Biochemist: A lone phenylalanine stands out among the polar side chains along one helix of this site. It belongs to our target, an HTH arsR-type domain-containing protein from Alphaproteobacteria.

The target sequence is: MNASAAAKVFAELGNETRLAVLLLLIRSGKEGLSIADIQSHLEIPLSTLSFHIQALAGADLIERERHGRMVMCRPNFDVLNEAVTYLKRECCVGVPARRRQAAE

The starting minibinder, 91 residues long, is: MELSADEKVSLLLGLKAAQGADDEEYARQIDEIVEEAMEEKGLEVDDVEIPENAEEGAERIRGREPALRKLLKEAEERGLEKLAEVIRSVL

The two are predicted to dock like this:
């Protein structure tokens, strides 16, 4: 995962309603939920849900799969983990410099 | 002359995706029309195609000026000024 992809993931997670959609899918596990099921649980308007599904899918946080007319949404745990790992890999590695820099 | 419920929903979802507004009033105004159109025709979520990204949203509205003008007229008639402003901006 590169910096652009990680930035996109964290930007999209910064919305309460969008986070609620993702958390609902996470609770559903690998089975996921259809878009209709998500709307029914959260009781939010379609255009609002559509926008948030678009944002999550655009950051690869969810995957969409068609089953006839129904679209199933599943969380992409690998992407979420990769984004968190992207930040954590910077823990304690120091600030690179060609000449010594003082700590802090 | 009037937009079908399917066209209205498709264009409004495309507009919301393309413009990506954080404005809550604009989002609520789109929701009002979309929900009404869905209910009027008995459309369910699985009956509509949701844009995958802002680029697909923009593609839905590109070259659709006559349809967007009909939406603008409806938004103005309903007093949905935030939505009207956004539609004017893409015309």
């Amino acid at each position: 995962m590169n910096a652009s992809a990680a930035a996109k993931v964290f930007a999209e997670l910064g919305n309460e309603t969008r986070l609620a959609v993702l958390l609902l899918l996470i609770r559903s596990g690998k089975e996921g939920l259809s878009i209709a099921d998500i709307q029914s649980h959260l009781e939010i308007p379609l255009s609002t849900l559509s926008f948030h599904i678009q944002a999550l899918a655009g950051a690869d946080l969810i995957e969409r799969e068609r089953h006839g007319r129904m679209v199933m949404c599943r969380p992409n745990f690998d992407v979420l983990n990769e984004a968190v790992t992207y930040l954590k890999r910077e823990c304690c590695v120091g600030v690179p410099a060609r000449r010594r820099q003082a700590a802090e | 002359m009037e937009l079908s419920a399917d066209e209205k929903v498709s264009l409004l979802l495309g507009l919301k995706a393309a413009q990506g507004a954080d404005d809550e009033e604009y989002a609520r105004q789109i929701d009002e029309i979309v929900e009404e159109a869905m209910e009027e025709k008995g459309l369910e979520v699985d009956d509509v195609e949701i844009p995958e990204n802002a680029e697909e949203g923009a593609e839905r509205i590109r070259g659709r000026e006559p349809a967007l003008r009909k939406l603008l007229k409806e938004a103005e008639e309903r007093g949905l000024e935030k939505l009207a402003e956004v539609i004017r901006s893409v015309l």

What kind of evidence do we have?

Structural biologist: Every structure and every verdict on binding here comes from computation, not measurement.

Biochemist: What does Ala27Gln do, in the binder's second helix?

Structural biologist: Predicted affinity is essentially unchanged. Neither the start nor this variant can be placed reliably on the target, so there are no contacts to compare. The starting sequence remains the working design.

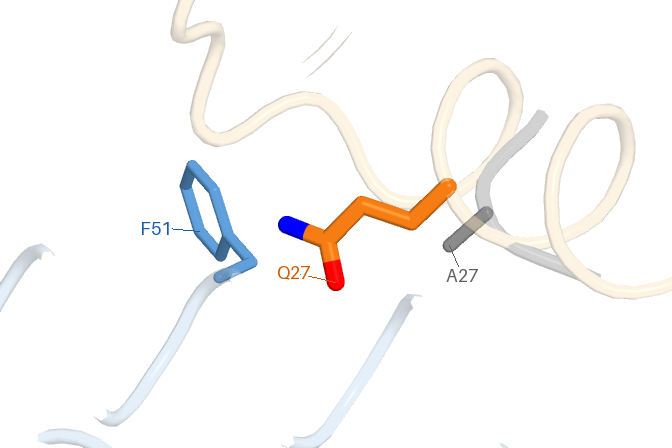
Ala27Gln with target Phe51, showing the old side chain in gray, the new one in orange and the target in blue. Here and below, any dashes link polar atoms that lie close in one sampled model; the text goes by what most predictions agree on, which may be fewer bonds.

Biochemist: And Val45Phe, in the loop after that helix?

Structural biologist: The swap is predicted to diminish binding, so Val45 stays. An aromatic ring needs more room than valine, but with the docking uncertain both before and after, contacts cannot explain the result.

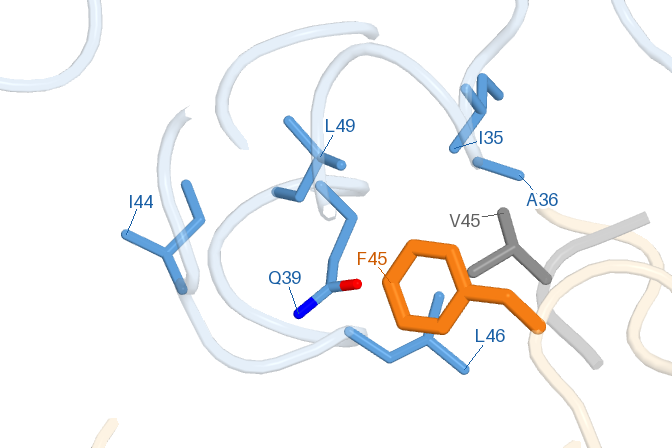
Val45Phe with target Ile35, Ala36, Gln39 and Leu46.

Biochemist: What about Glu49Arg, further along the loop?

Structural biologist: The modelled interface improves, and this becomes the working design. The binder now takes up a definite position, with its Arg49 lying against target Arg66. Both are positive, but arginines can stack their flat guanidinium groups, which may offset some of the repulsion.

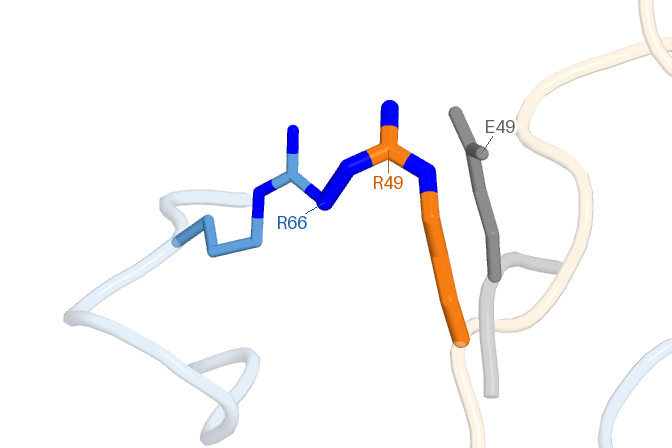
Glu49Arg with target Arg66.

Biochemist: How does Glu52Leu/Asn53Ser fare, in the same loop?

Structural biologist: Predicted affinity is higher, and both swaps carry forward. Binder Leu52 keeps the backbone hydrogen bond to target Arg64 and adds packing against Arg64, Arg66 and Val71. Leucine plausibly suits a surface made of valine and arginine's hydrocarbon stems. Binder Ser53, like the asparagine, only grazes target Gln54.

Elsewhere, binder Lys16 and Asp31 gain hydrogen bonds to the backbone of target Ser47 and Thr48, respectively, and binder Glu56 forms a salt bridge with target Arg66. Binder Ile50 leaves target Ser50. This variant alone cannot divide the credit between the swaps.

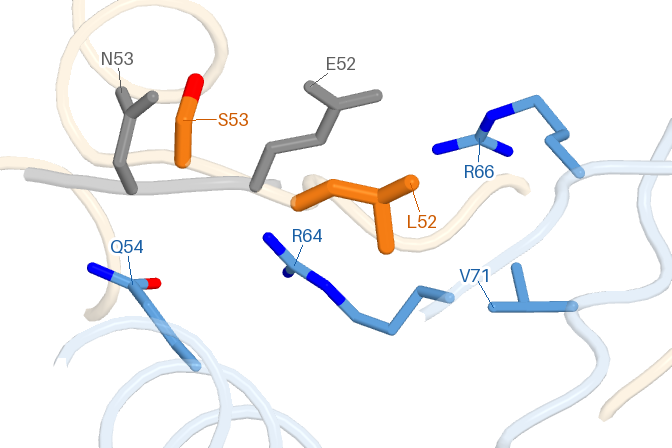
Glu52Leu/Asn53Ser with target Gln54, Arg64, Arg66 and Val71.

Biochemist: What happens to that loop with Val48Thr/Leu52Ile?

Structural biologist: The modelled interface deteriorates sharply, and neither swap is kept. Before, binder Val48 rests on target Leu46, and binder Leu52 on the patch around target Val71. Afterwards, the binder has no dependable placement. Threonine adds polarity and isoleucine branches closer to the backbone; either could be responsible.

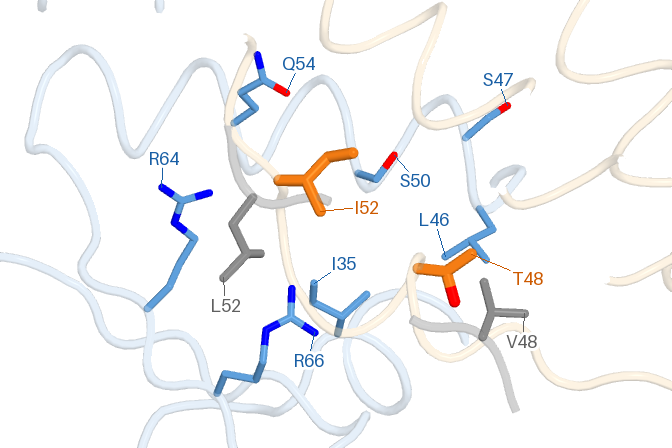
Val48Thr/Leu52Ile laid onto the earlier design's pose, with target residues including Leu46, Arg64 and Arg66.

Biochemist: And Lys16Ile, in the binder's first helix?

Structural biologist: It is predicted to boost binding and joins the working design. Isoleucine gives up lysine's hydrogen bond to the backbone of target Ser47 but still sits against Ser47 and Phe51. A nonpolar side chain may be the better neighbour for that ring. Binder Glu24 also gains contact with target Phe51 and hydrogen bonds to Asn15 and His52, while some packing on target Leu46 and Ser47 disappears.

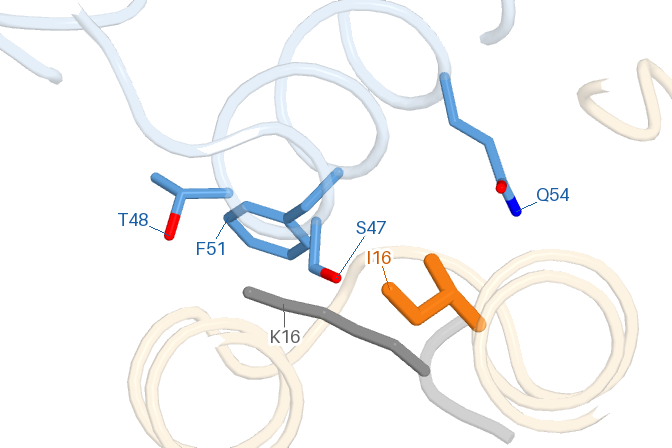
Lys16Ile with target Ser47, Thr48, Phe51 and Gln54.

Biochemist: Back in the loop, what comes of Arg49Lys/Leu52Phe?

Structural biologist: Predicted affinity is lower, so the pair is dropped. Binder Lys49 still leans on target Arg66, and binder Phe52 retains leucine's contacts while also reaching target Glu65. The contacts do not explain the decline, and neither swap can be singled out.

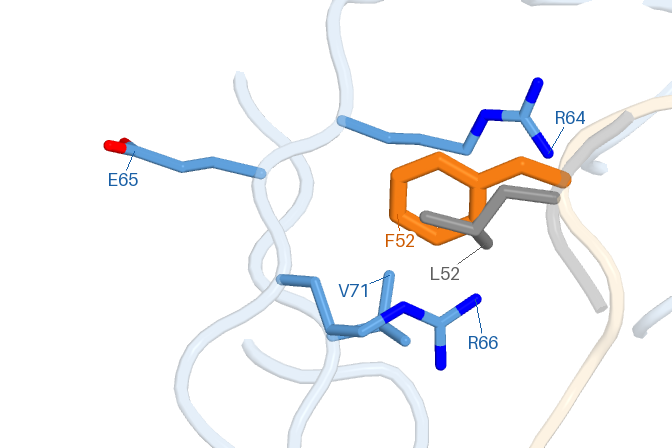
Leu52Phe with target Arg64, Glu65, Arg66 and Val71.

Biochemist: What about Leu13Lys/Ile16Asp, both in the first helix?

Structural biologist: Together they are predicted to diminish binding greatly, and are discarded. Binder position 13 trades packing on target Leu46 for a hydrogen bond to Ser47. Position 16 loses its hold on target Phe51 and merely brushes Ser47 and Ser50. Binder Met38 also comes off target Leu46. Charges probably make poor partners for this partly hydrophobic surface, though their separate effects are unknown.

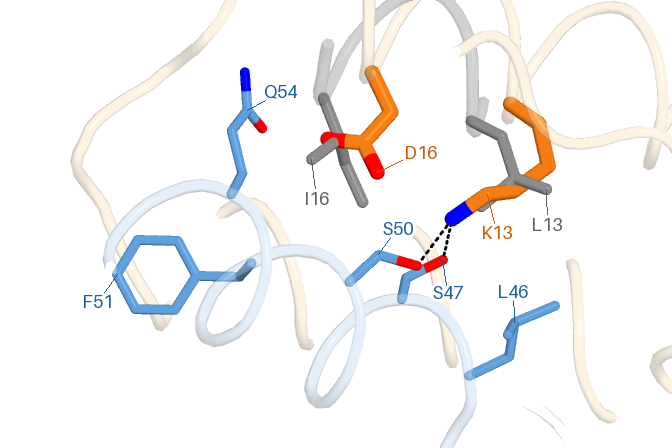
Leu13Lys/Ile16Asp with target Leu46, Ser47, Ser50 and Phe51.

Biochemist: And Leu52Glu, restoring the original loop residue?

Structural biologist: The modelled interface deteriorates, so Leu52 stays. Glutamate keeps the backbone hydrogen bond and packing with target Arg64 but loses Arg66 and Val71. Contacts shift elsewhere too, including the loss of those made by binder Glu24. With Ser53 still present, this isolates a benefit from leucine: covering the patch appears to matter more than complementing its charge.

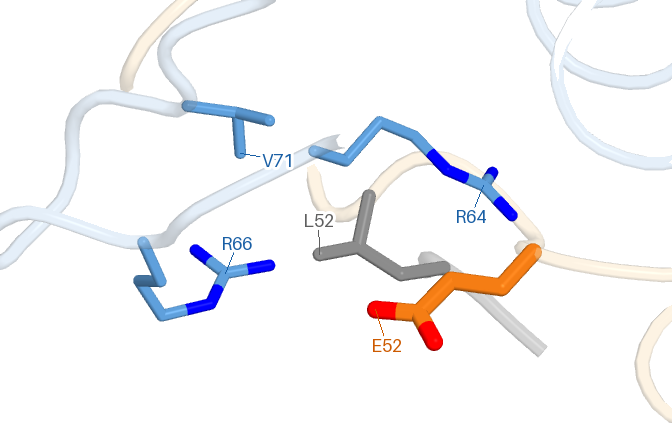
Leu52Glu with target Arg64, Arg66 and Val71.

Biochemist: What does Leu52Ser do?

Structural biologist: Predicted affinity is much lower, and the working design stands. Only the backbone hydrogen bond to target Arg64 survives at this position, presumably because serine is too short to cover the patch. Binder Glu24 again loses its contacts, and gains such as a salt bridge from binder Asp47 to target Arg69 do not compensate.

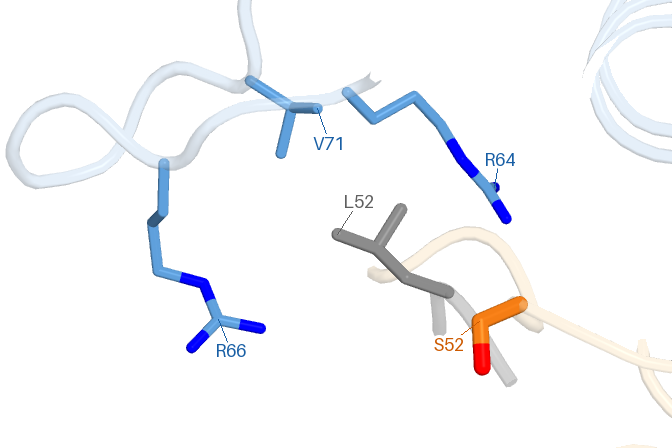
Leu52Ser with target Arg64, Arg66 and Val71.

Biochemist: How about Asp31Ser, in the second helix?

Structural biologist: That swap is predicted to diminish binding and is left out. Binder Asp31 touches target Pro45 and hydrogen bonds to both the backbone and side chains of Ser47 and Thr48. These lie at the start of a target helix, where free backbone NH groups suit a carboxylate. Serine keeps the Pro45 contact and bonds to Ser47 through its own backbone, apparently leaving that helix end uncapped.

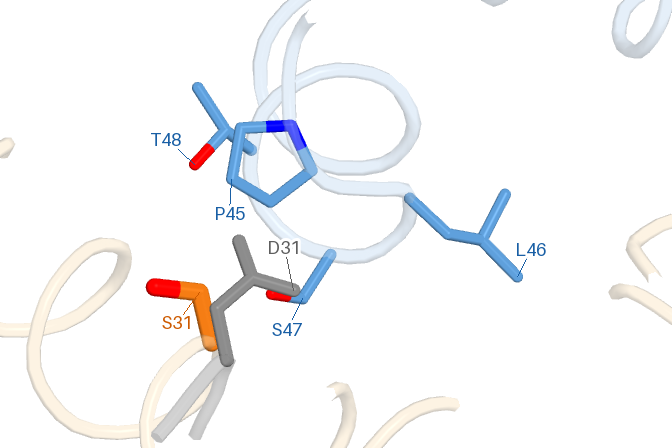
Asp31Ser with target Pro45, Leu46, Ser47 and Thr48.

Biochemist: And Ala21Pro/Asp31Glu, which also alters the loop between the first two helices?

Structural biologist: The modelled interface deteriorates severely, so neither is adopted. Binder Glu31 keeps the charge but makes only the contacts serine makes, suggesting that its extra length misplaces the carboxylate. Binder Pro21 scarcely reaches target Phe51, where alanine rests against it, and binder Ile30 leaves target Ser47. Proline also restricts the backbone, so either swap could contribute.

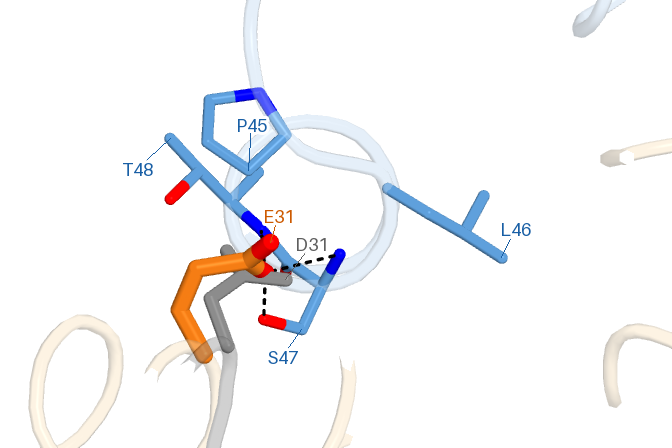
Asp31Glu with target Pro45, Leu46, Ser47 and Thr48.

Biochemist: What does Ala27Gln do in the present working design?

Structural biologist: Here it is predicted to boost binding greatly, and it is kept. Binder Ala27 contacts target Phe51, whereas the longer glutamine lies against Thr48. Binder Leu13 regains target Ser47, while binder Glu24 loses target Asn15, Phe51 and His52, so those contacts look dispensable.

A closer fit around the start of the target helix may help, though the contacts hardly explain so large a gain. The same swap is neutral in the starting design, which suggests it needs an established interface to be useful.

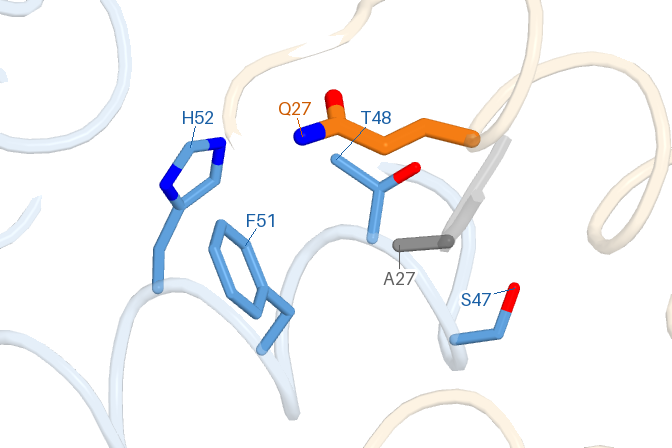
Ala27Gln with target Ser47, Thr48, Phe51 and His52.

Biochemist: What about Asp31Met, one helical turn along?

Structural biologist: Predicted affinity is far lower, and Asp31 remains. Methionine cannot reproduce aspartate's hydrogen bonds to target Ser47 and Thr48, and the binder no longer settles into a trustworthy position. That supports reading this polar network as an anchor.

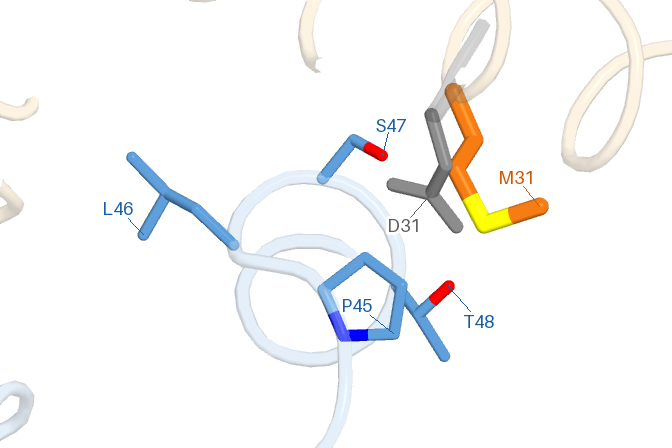
Asp31Met with target Pro45, Leu46, Ser47 and Thr48.

Biochemist: And Asp22Trp, in the loop before that helix?

Structural biologist: The modelled interface deteriorates markedly, so Asp22 is retained. The aspartate forms a salt bridge with target Arg18, despite lying near the negative Glu12. Tryptophan abandons that bridge for contact with target Phe51. Some contacts appear elsewhere, but binder Leu13 leaves target Leu46, and binder Asp31 loses its bond to the backbone of target Ser47. Both the missing charge and the added bulk may matter.

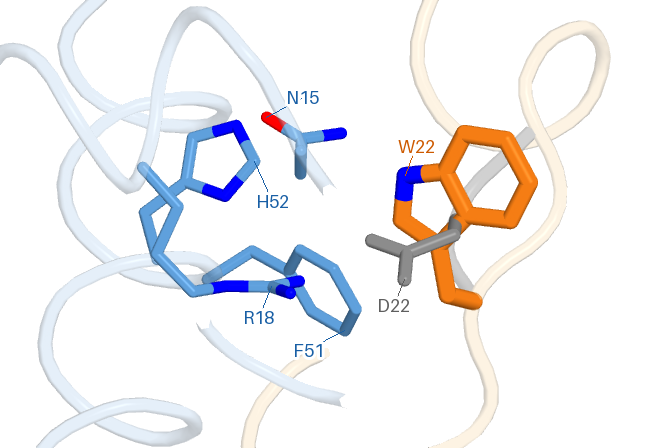
Asp22Trp with target Asn15, Arg18, Phe51 and His52.

Biochemist: How does Ala21Arg fare, next door?

Structural biologist: Predicted affinity holds about level, and the working design keeps Ala21. Either side chain only skims target Phe51, so arginine's length and charge seem to find little use. Binder Asp31 picks up packing against target Ser47 without evident benefit.

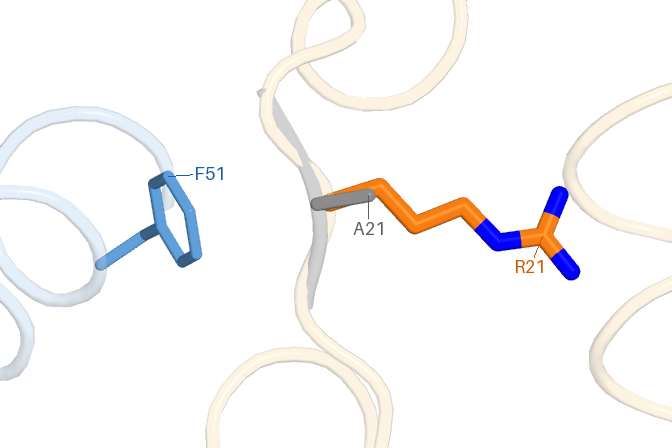
Ala21Arg with target Phe51.

Biochemist: And Leu52Ser, with Gln27 now in the binder?

Structural biologist: It is again predicted to diminish binding substantially, and is set aside. The backbone hydrogen bond to target Arg64 persists, but packing against Arg64, Arg66 and Val71 vanishes. Binder Val48 and Ile50 gain contact with target Leu46, apparently too little to replace it.

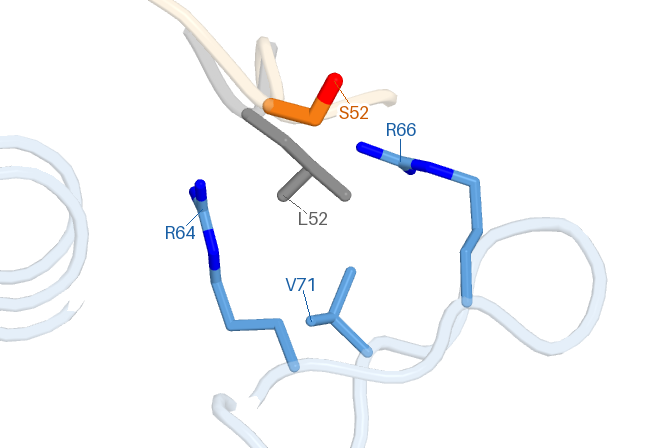
Leu52Ser with target Arg64, Arg66 and Val71.

Biochemist: Which design comes out best overall?

Structural biologist: The one carrying Lys16Ile/Ala27Gln/Glu49Arg/Glu52Leu/Asn53Ser. Its predicted affinity is far higher than the start's, and its interface is modelled with confidence.

Its sequence is: MELSADEKVSLLLGLIAAQGADDEEYQRQIDEIVEEAMEEKGLEVDDVRIPLSAEEGAERIRGREPALRKLLKEAEERGLEKLAEVIRSVL

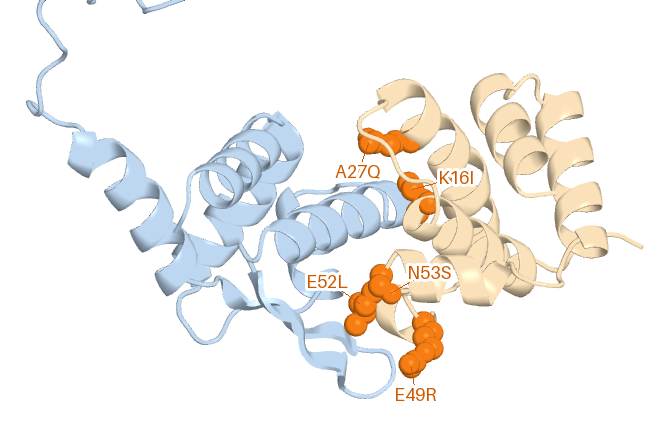
The whole final complex, with the target pale blue, the binder pale orange and side chains that differ from the start as orange spheres.

Biochemist: So what does this target want from a binder?

Structural biologist: The predictions favor aspartate at binder position 31, capping the target helix at Ser47 and Thr48, with binder Gln27 packed alongside. They favor nonpolar side chains nearby: binder Leu13 and Met38 against target Leu46, and binder Ile16 against target Phe51. Binder Asp22 supplies a negative partner for target Arg18.

The binder's long loop uses its backbone to hydrogen bond with target Arg64, Arg66 and Arg69. There the predictions favor leucine at binder position 52, covering target Arg64, Arg66 and Val71, and arginine at binder position 49 against target Arg66, which also pairs with binder Glu56. Binder Ser53 has no demonstrated benefit of its own.

On the binder, they argue against serine or glutamate at 52, serine or methionine at 31, tryptophan at 22, and charging 13 and 16 together. Even conservative swaps at 31 and 52 deserve caution, although those appear only in paired variants.